User: What surface of flavodoxin does this 63-residue minibinder cover?
Target: MSNKPIDLKKLVIYYSFEGNTRFIAEAIARSIDADILELKPKQEIASKGFMKYVWGGSQVVMKKRPELCPLDVDPLDYDVIFIGSPVWAWTFAPPLNTFFDAVKITKKKVALFSCNGGQNGKTFDNMEAVLQSNEVIGKIEFLDPLKKNKEKNAEKAEEWAKTIVNNL
Starting binder: MKKLSKKEQQSVIQLFKNLVKKYPKDSDQGEIAKNLLKLTIELFKETGLDAKELQEIRRKYLN

This is the structural model for those sequences.
């Protein structure tokens, strides 16, 4: 039996507030046998309804860096890193600011994903700006994946992730 | 979407007064604040709330 290609260490890193990004991250990690790292703020915003949009958006305006629980793995040990965020105020969510400050990812192959309610905005542009010392090998967005076409969105995430890995 | 209480409305108004005071309209933060303020005004109107104070904040900020 022929040998498989070199076995790359793969990691999926994400922040999730309402579970949309967690759902996609888990589908990706499962499909490519990647480790998974959830960015967990020590304190989450407690607002519901209308107020979550206003307070969440204000955190983006202020470029907040919420404190995170300790990371369970070192992202620098991995060859391929998938990074996911919900879209808040047309960009990635503030817990990723803390992560990017704490872990200087460089010279890695990175793939980006996001979950939004209607518009991705500058999410990937802003992530790419922070990750410019890396090779961005893919980007994909999901529209409200827990509520809209949940099974198809899982399949989309799985096929995308497999394509990324197969093209390495 | 649920209607905000009067106290919550006042908190939102004060939040934007603080954001526009702190961040120049041409800054990176100011650009996001403009868009968030516009969205918040639309949400006030859609939920039957008085958006007059927020509209005035926006008018002064864009000038």
């Amino acid at each position: 039996m022929s040998n498989k290609p070199i076995d790359l260490k793969k990691l999926v890193i994400y922040y999730s507030f309402e579970g949309n990004t967690r759902f996609i991250a888990e589908a990706i990690a499962r499909s490519i046998d990647a480790d998974i790292l959830e960015l967990k703020p020590k304190q989450e915003i407690a607002s519901k309804g209308f107020m979550k949009y206003v307070w969440g958006g204000s955190q983006v305006v202020m470029k907040k860096r919420p404190e995170l629980c300790p990371l369970d793995v070192d992202p620098l040990d991995y060859d391929v890193i998938f990074i996911g965020s919900p879209v808040w105020a047309w960009t990635f969510a503030p817990p990723l600011n803390t992560f990017f400050d704490a872990v200087k990812i460089t010279k890695k192959k990175v793939a980006l994903f996001s979950c939004n309610g209607g518009q991705n905005g500058k999410t990937f542009d802003n992530m790419e700006a922070v990750l410019q010392s890396n090779e961005v090998i893919g980007k994909i967005e999901f529209l409200d994946p827990l509520k809209k076409n949940k099974e198809k969105n899982a399949e989309k995430a799985e096929e995308w992730a497999k394509t990324i890995v197969n093209n390495l | 979407m649920k209607k905000l209480s009067k106290k919550e409305q006042q908190s939102v108004i004060q939040l934007f007064k603080n954001l526009v005071k702190k961040y120049p309209k041409d800054s990176d933060q100011g650009e996001i604040a403009k868009n968030l303020l516009k969205l918040t005004i639309e949400l006030f109107k859609e939920t039957g709330l008085d958006a007059k104070e927020l509209q005035e904040i926006r008018r002064k900020y864009l000038n």

Advisor: It covers a largely hydrophobic helical stretch of the target, from F50 to M62, and reaches the loop residues K63 and W90. The binder starts out using mainly its N-terminus and first two helices. All structures and changes in binding here come from computation, not measurement. Each step is compared with the parent, the best design up to that point.

User: The first step is I32V. Binder I32, in helix 2, rests against target V60 and V61. Does a smaller side chain do as well?

Advisor: It ranks worse, and the variant cannot be placed reliably on the target. Valine is a carbon shorter and may fill the space beside the target valines less well, though that is uncertain without a dependable structure.

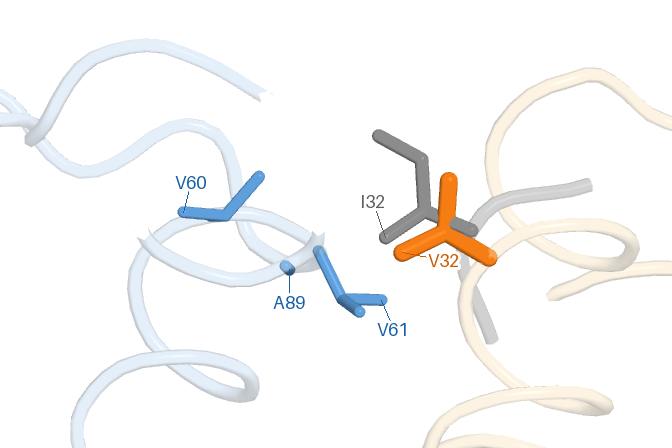
I32V near target V60, V61 and A89, with the old side chain gray, the new one orange and target residues blue. Dashes in these pictures mark polar contacts in a single prediction; a bond that most other predictions lack is treated as absent in the text.

User: What about D28E? That helix 2 aspartate only grazes target K63.

Advisor: The replacement is predicted to be harmless, with no real gain, so the parent stays. The longer glutamate forms a salt bridge with target K63 and a hydrogen bond to N126. Helix 1 loses contact with target M51 and W55 while gaining F50 and S58, so the changes may cancel.

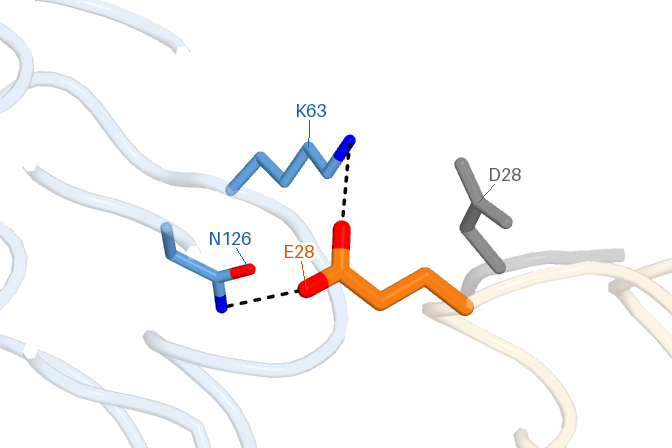
D28E with target K63 and N126.

User: And L15Y/A33V? Binder L15, in helix 1, lies against target W55 and S58, and A33, in helix 2, against V61.

Advisor: This pair ranks far worse and yields no trustworthy arrangement of the complex. Both replacements add bulk at existing contacts, so crowding is plausible, but neither can be singled out.

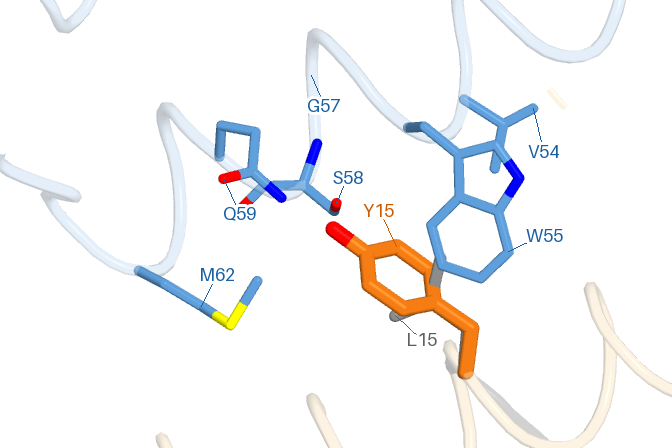
L15Y, laid onto the parent's pose, near target V54, W55 and S58.

User: How does D28W fare, again at the aspartate that brushes target K63?

Advisor: It is predicted to be very harmful, and the binder's position becomes uncertain. Glutamate is tolerated here, which suggests that this spot beside a lysine suits an acid better than a bulky, uncharged ring.

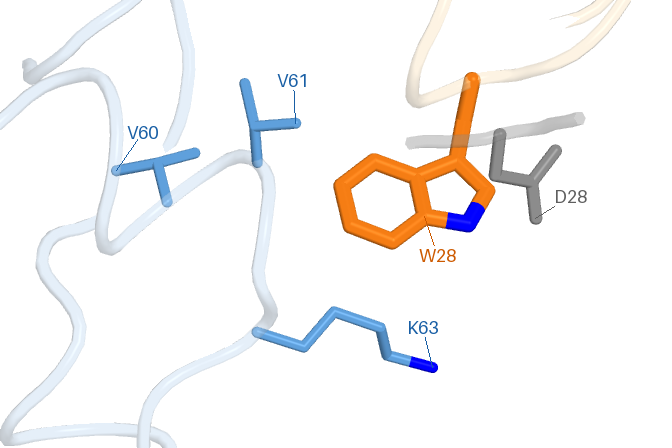
D28W near target V60, V61 and K63.

User: Next is Y61H/L62F, at the end of the binder's helix 3 and in the loop after it. Neither old residue keeps a steady contact with the target.

Advisor: The pair ranks better and becomes the parent. The binder shifts, and its F62 nestles among target Y53, G56, G57, W88 and A89, while H61 makes a backbone-to-backbone hydrogen bond with A89. Glycines have no side chains, so they probably leave room for the ring. Binder D28 also gains a salt bridge with target K122, while M1, L4 and V12 give up contacts at target F50 and M51. The credit belongs to the two replacements together.

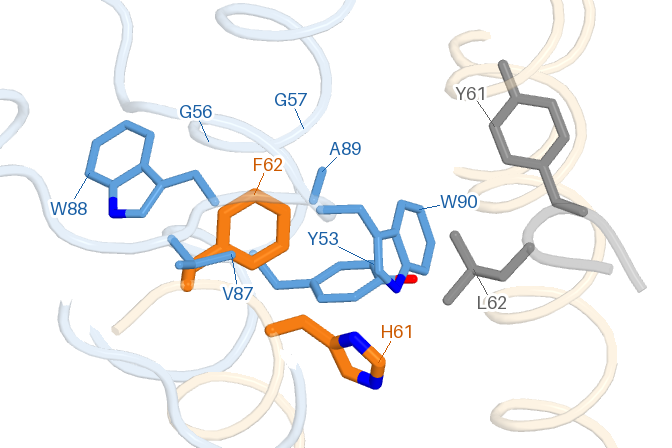
Y61H/L62F, with the old binder laid onto the new pose, near target Y53, G56, G57, W88 and A89.

User: What does E31D/R58M do? Binder E31, in helix 2, just reaches target K122. R58, in helix 3, lies against target Y53 and forms a salt bridge with E18, though close to the positive K52.

Advisor: The prediction is that it is very harmful. Neither new residue holds on to the target, and the binder moves, recovering its early contacts with target F50 and M51 but losing the bridge from D28 to K122. The arginine may help hold the parent's pose, although E31D could contribute to the loss.

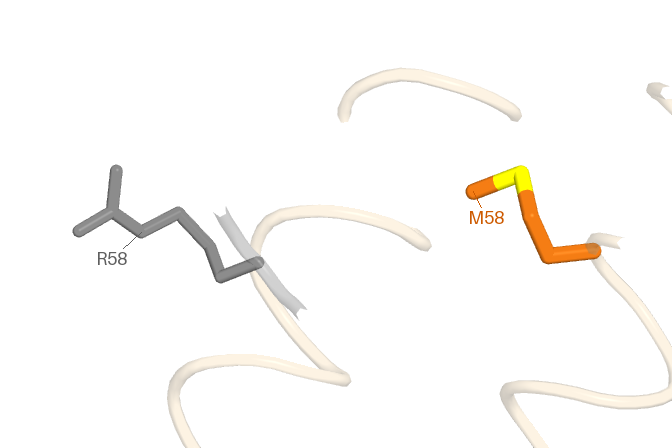
R58M, with the old binder laid onto the new pose and no target residue near enough to draw.

User: And L19E/I32E? Binder L19, in helix 1, touches target S58, V61 and M62, and I32 touches V60, V61 and W90.

Advisor: That ranks far worse, with no reliable model of the complex. The likely cause is placing negative charges against a hydrophobic patch, where they would shed water without compensation. Their separate shares are unknown.

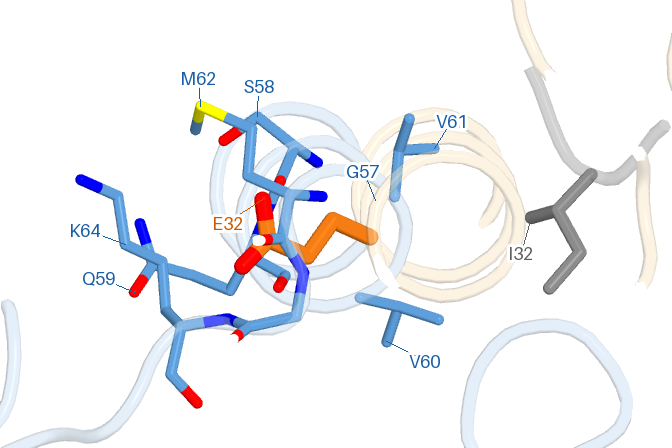
I32E, laid onto the parent's pose, near target V60, V61 and M62.

User: What happens with R58F alone, replacing the arginine that meets target E18, K52 and Y53?

Advisor: This is predicted to be very harmful. Binder F58 finds no lasting contact, the pose shifts, and D28 again parts from target K122. Losing the salt bridge to target E18 with nothing in its place may let helix 3 slip away.

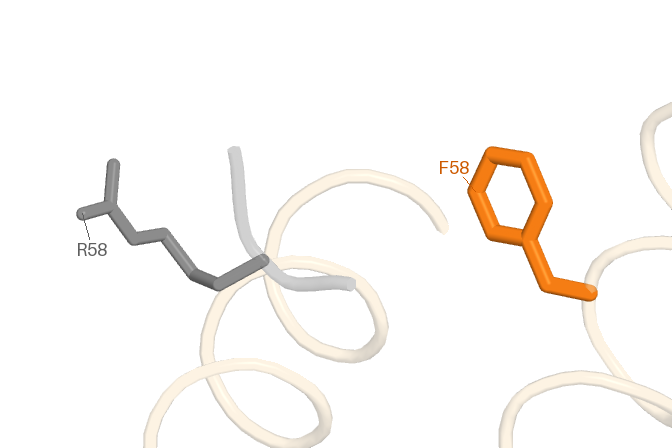
R58F, with the old binder laid onto the new pose and no target residue near enough to draw.

User: Then A51D/R58F? The same arginine goes, along with a helix 3 alanine that has no steady target contact.

Advisor: Together they rank better, giving a new parent. Binder D51 touches target G49 and hydrogen-bonds to the backbone of F50, and F58 now lies against target F50 and Y53. Binder Q55 also joins in at target G49 and F50. An aspartate can accept hydrogen bonds from exposed backbone amides at the start of a helix, so it may secure helix 3 where the ring can make contact. A51D reverses the outcome of R58F, but its value alone is untested.

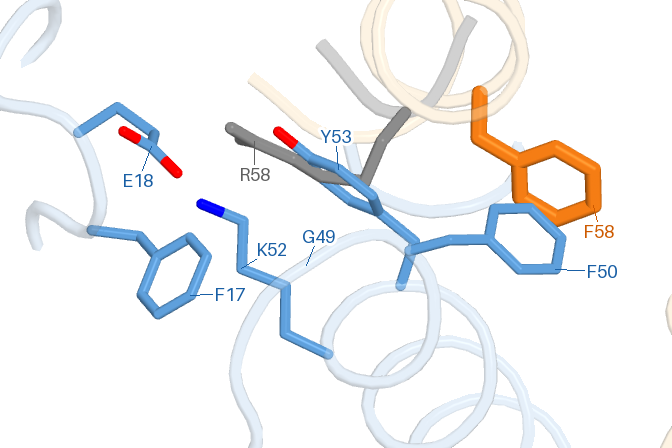
R58F near target E18, F50, K52 and Y53.

User: How about D51S/R59N? Binder D51 holds the backbone of target F50, and R59, also in helix 3, leans on Y53 near the positive K147.

Advisor: The design ranks far worse. Both new residues lose touch with the target, the pose changes, and binder I32 leaves target W90. This fits an anchoring role for D51, though losing the arginine could matter as well.

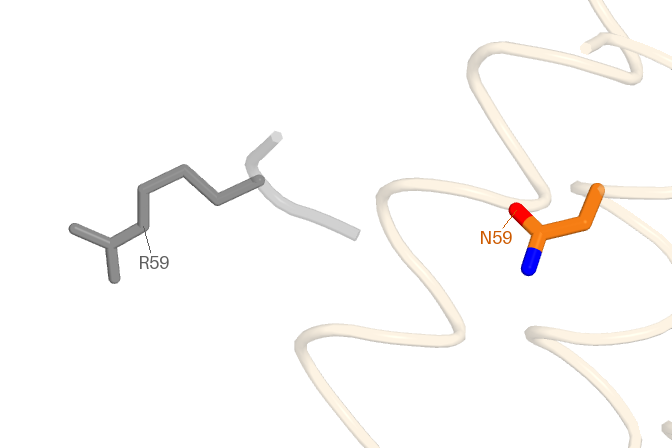
R59N, with the old binder laid onto the new pose and no target residue near enough to draw.

User: And F44E/R59D? Binder F44, in helix 2, contacts target F50, and R59 is still against Y53.

Advisor: These replacements are predicted to be very harmful. Binder E44 makes no steady contact, D59 sits near the likewise negative target E18, and D51 loses its hydrogen bond to target F50. Lost aromatic packing and charge repulsion are both plausible causes.

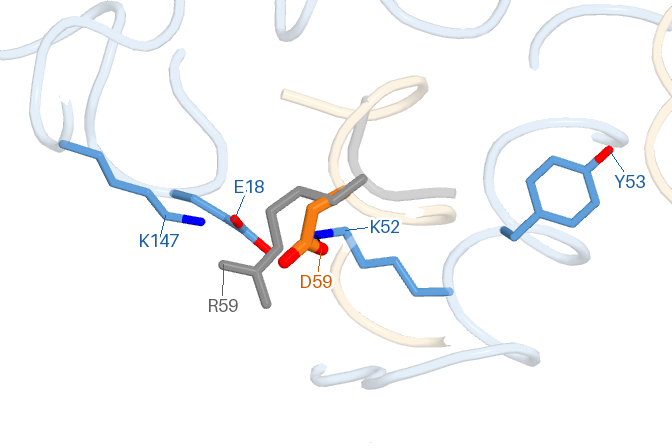
R59D near target E18, K52, Y53 and K147.

User: What of L15F/D28F? Binder L15 now only skims target V54 and S58, and D28 has its salt bridge with K122.

Advisor: It ranks worse. Binder F15 settles against target V54 and S58, and F28 against K63 and T91, while binder N63 loses a hydrogen bond to target D144. The added packing may not repay the lost salt bridge, consistent with position 28 preferring an acid, but F15 could also be responsible.

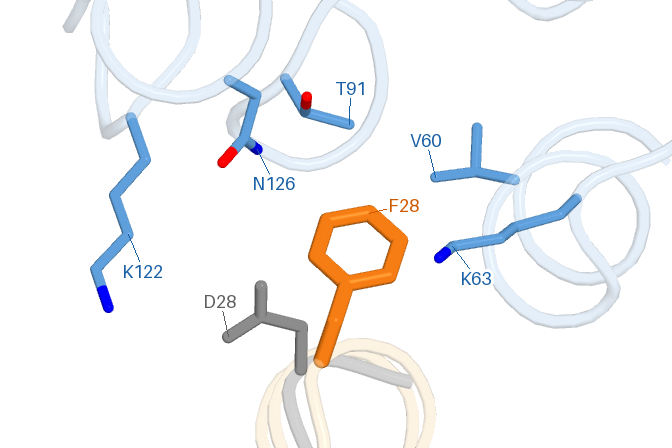
D28F near target K63, T91 and K122.

User: Does K25D matter? That lysine, in the loop between binder helices 1 and 2, has no regular contact with the target.

Advisor: It is predicted to be harmless but no improvement, and is not kept. The aspartate also stays clear of the target, which probably explains why reversing the charge changes so little.

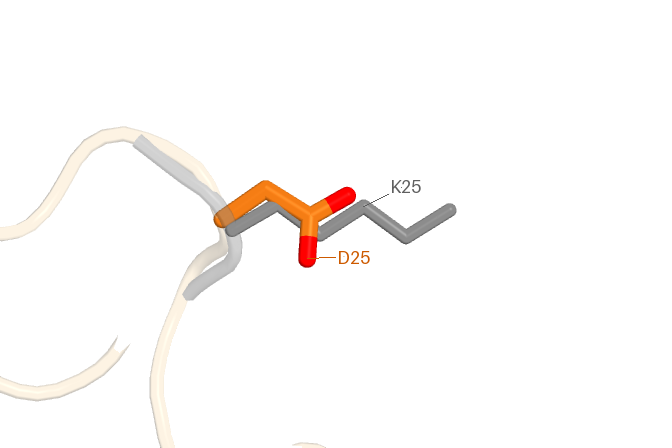
K25D, with no target residue near enough to draw.

User: What about F16H/N35D? Binder F16, in helix 1, sits against target V54, and N35, in helix 2, against W90.

Advisor: The predicted effect is harmful. Binder H16 hardly reaches target V54, D35 stays against W90, and binder N63 again loses its bond to target D144. A more polar ring beside valine, or a charge beside tryptophan, could each be the cost.

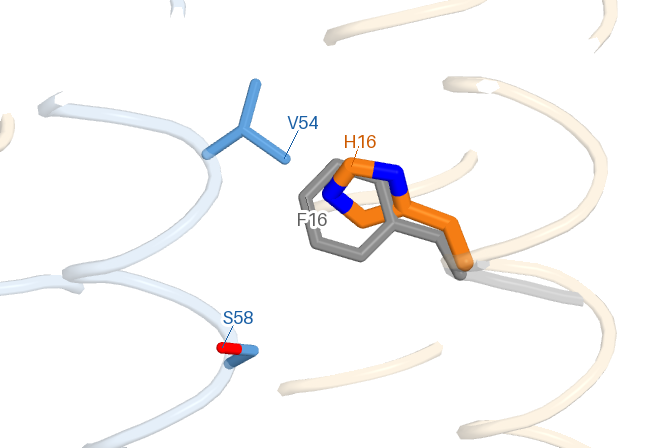
F16H near target V54 and S58.

User: And L43A? This helix 2 leucine touches target F50 in the starting design but has no steady contact in the parent.

Advisor: It ranks better, so it is carried forward. The alanine makes no steady contact either, and the interface offers no explanation. An effect on how the binder's own helices fit together is possible.

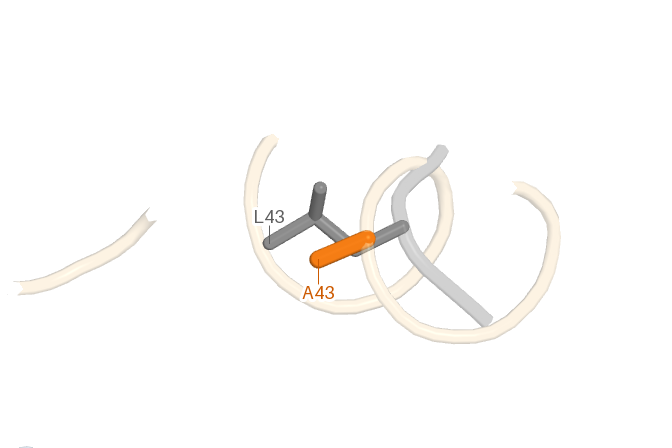
L43A, with no target residue near enough to draw.

User: How does L36M/N63I do? Binder L36, in helix 2, touches target G57, A89 and W90. The binder's C-terminal N63 lies against C115 and hydrogen-bonds to N20, D144 and the backbones of V87 and N116.

Advisor: The pair is predicted to be harmless, without a gain, and the parent stays. Binder M36 keeps target G57 and W90 but loses A89. Binder I63 gives up the hydrogen bonds while fitting against target N20, C115, N116 and G117, and binder E31 gains a salt bridge with target K122. These gains may offset the lost bonds.

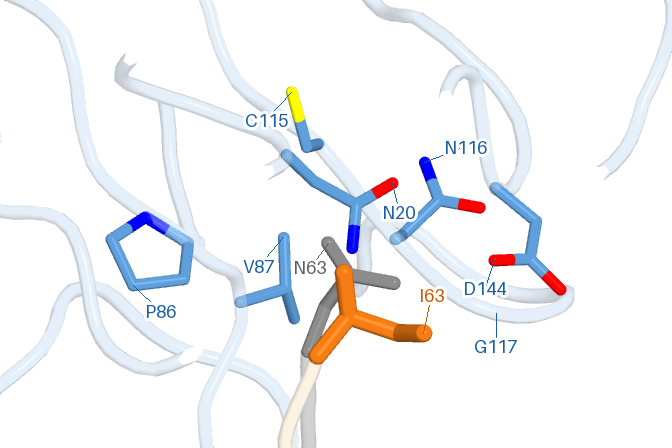
N63I near target N20, C115, N116, G117 and D144.

User: Which design comes out best overall?

Advisor: The one carrying L43A/A51D/R58F/Y61H/L62F. It ranks far better than the start, and its interface is predicted with confidence.
Final binder: MKKLSKKEQQSVIQLFKNLVKKYPKDSDQGEIAKNLLKLTIEAFKETGLDDKELQEIFRKHFN

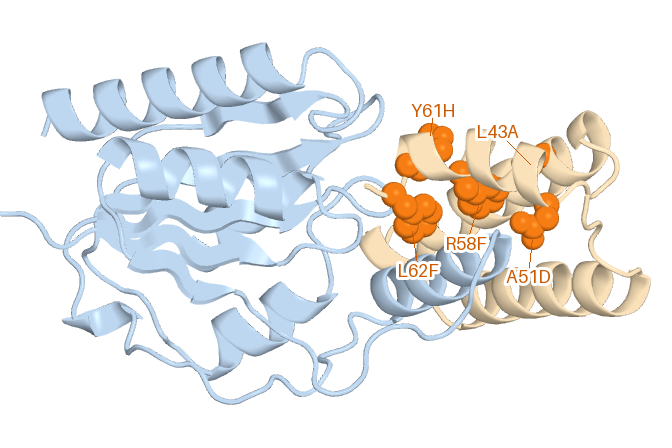
The whole final complex, with the target pale blue, the binder pale orange and side chains that differ from the start as orange spheres.

User: So what does this target want from a binder?

Advisor: The predictions favor hydrophobic cover along the target helix: binder L19 and I32 around V61, F16 on V54, and F44 on F50. They also favor engaging helix 3 and the tail, with an aromatic ring at binder 62 between target Y53 and W88, alongside H61. Phenylalanine at binder 58 suits target F50 and Y53, but is favored only with D51 holding the target backbone. Binder 28 does best as an acid near a target lysine, and alanine is preferred to leucine at 43. Binder positions 25, 36 and 63 appear more forgiving.

The predictions disfavor shortening binder I32, putting large rings at 28, and removing R58 without support from D51. From paired replacements, and so less certainly, they also argue against charges on the hydrophobic contacts, extra bulk at binder 15 and 33, and giving up D51 or R59.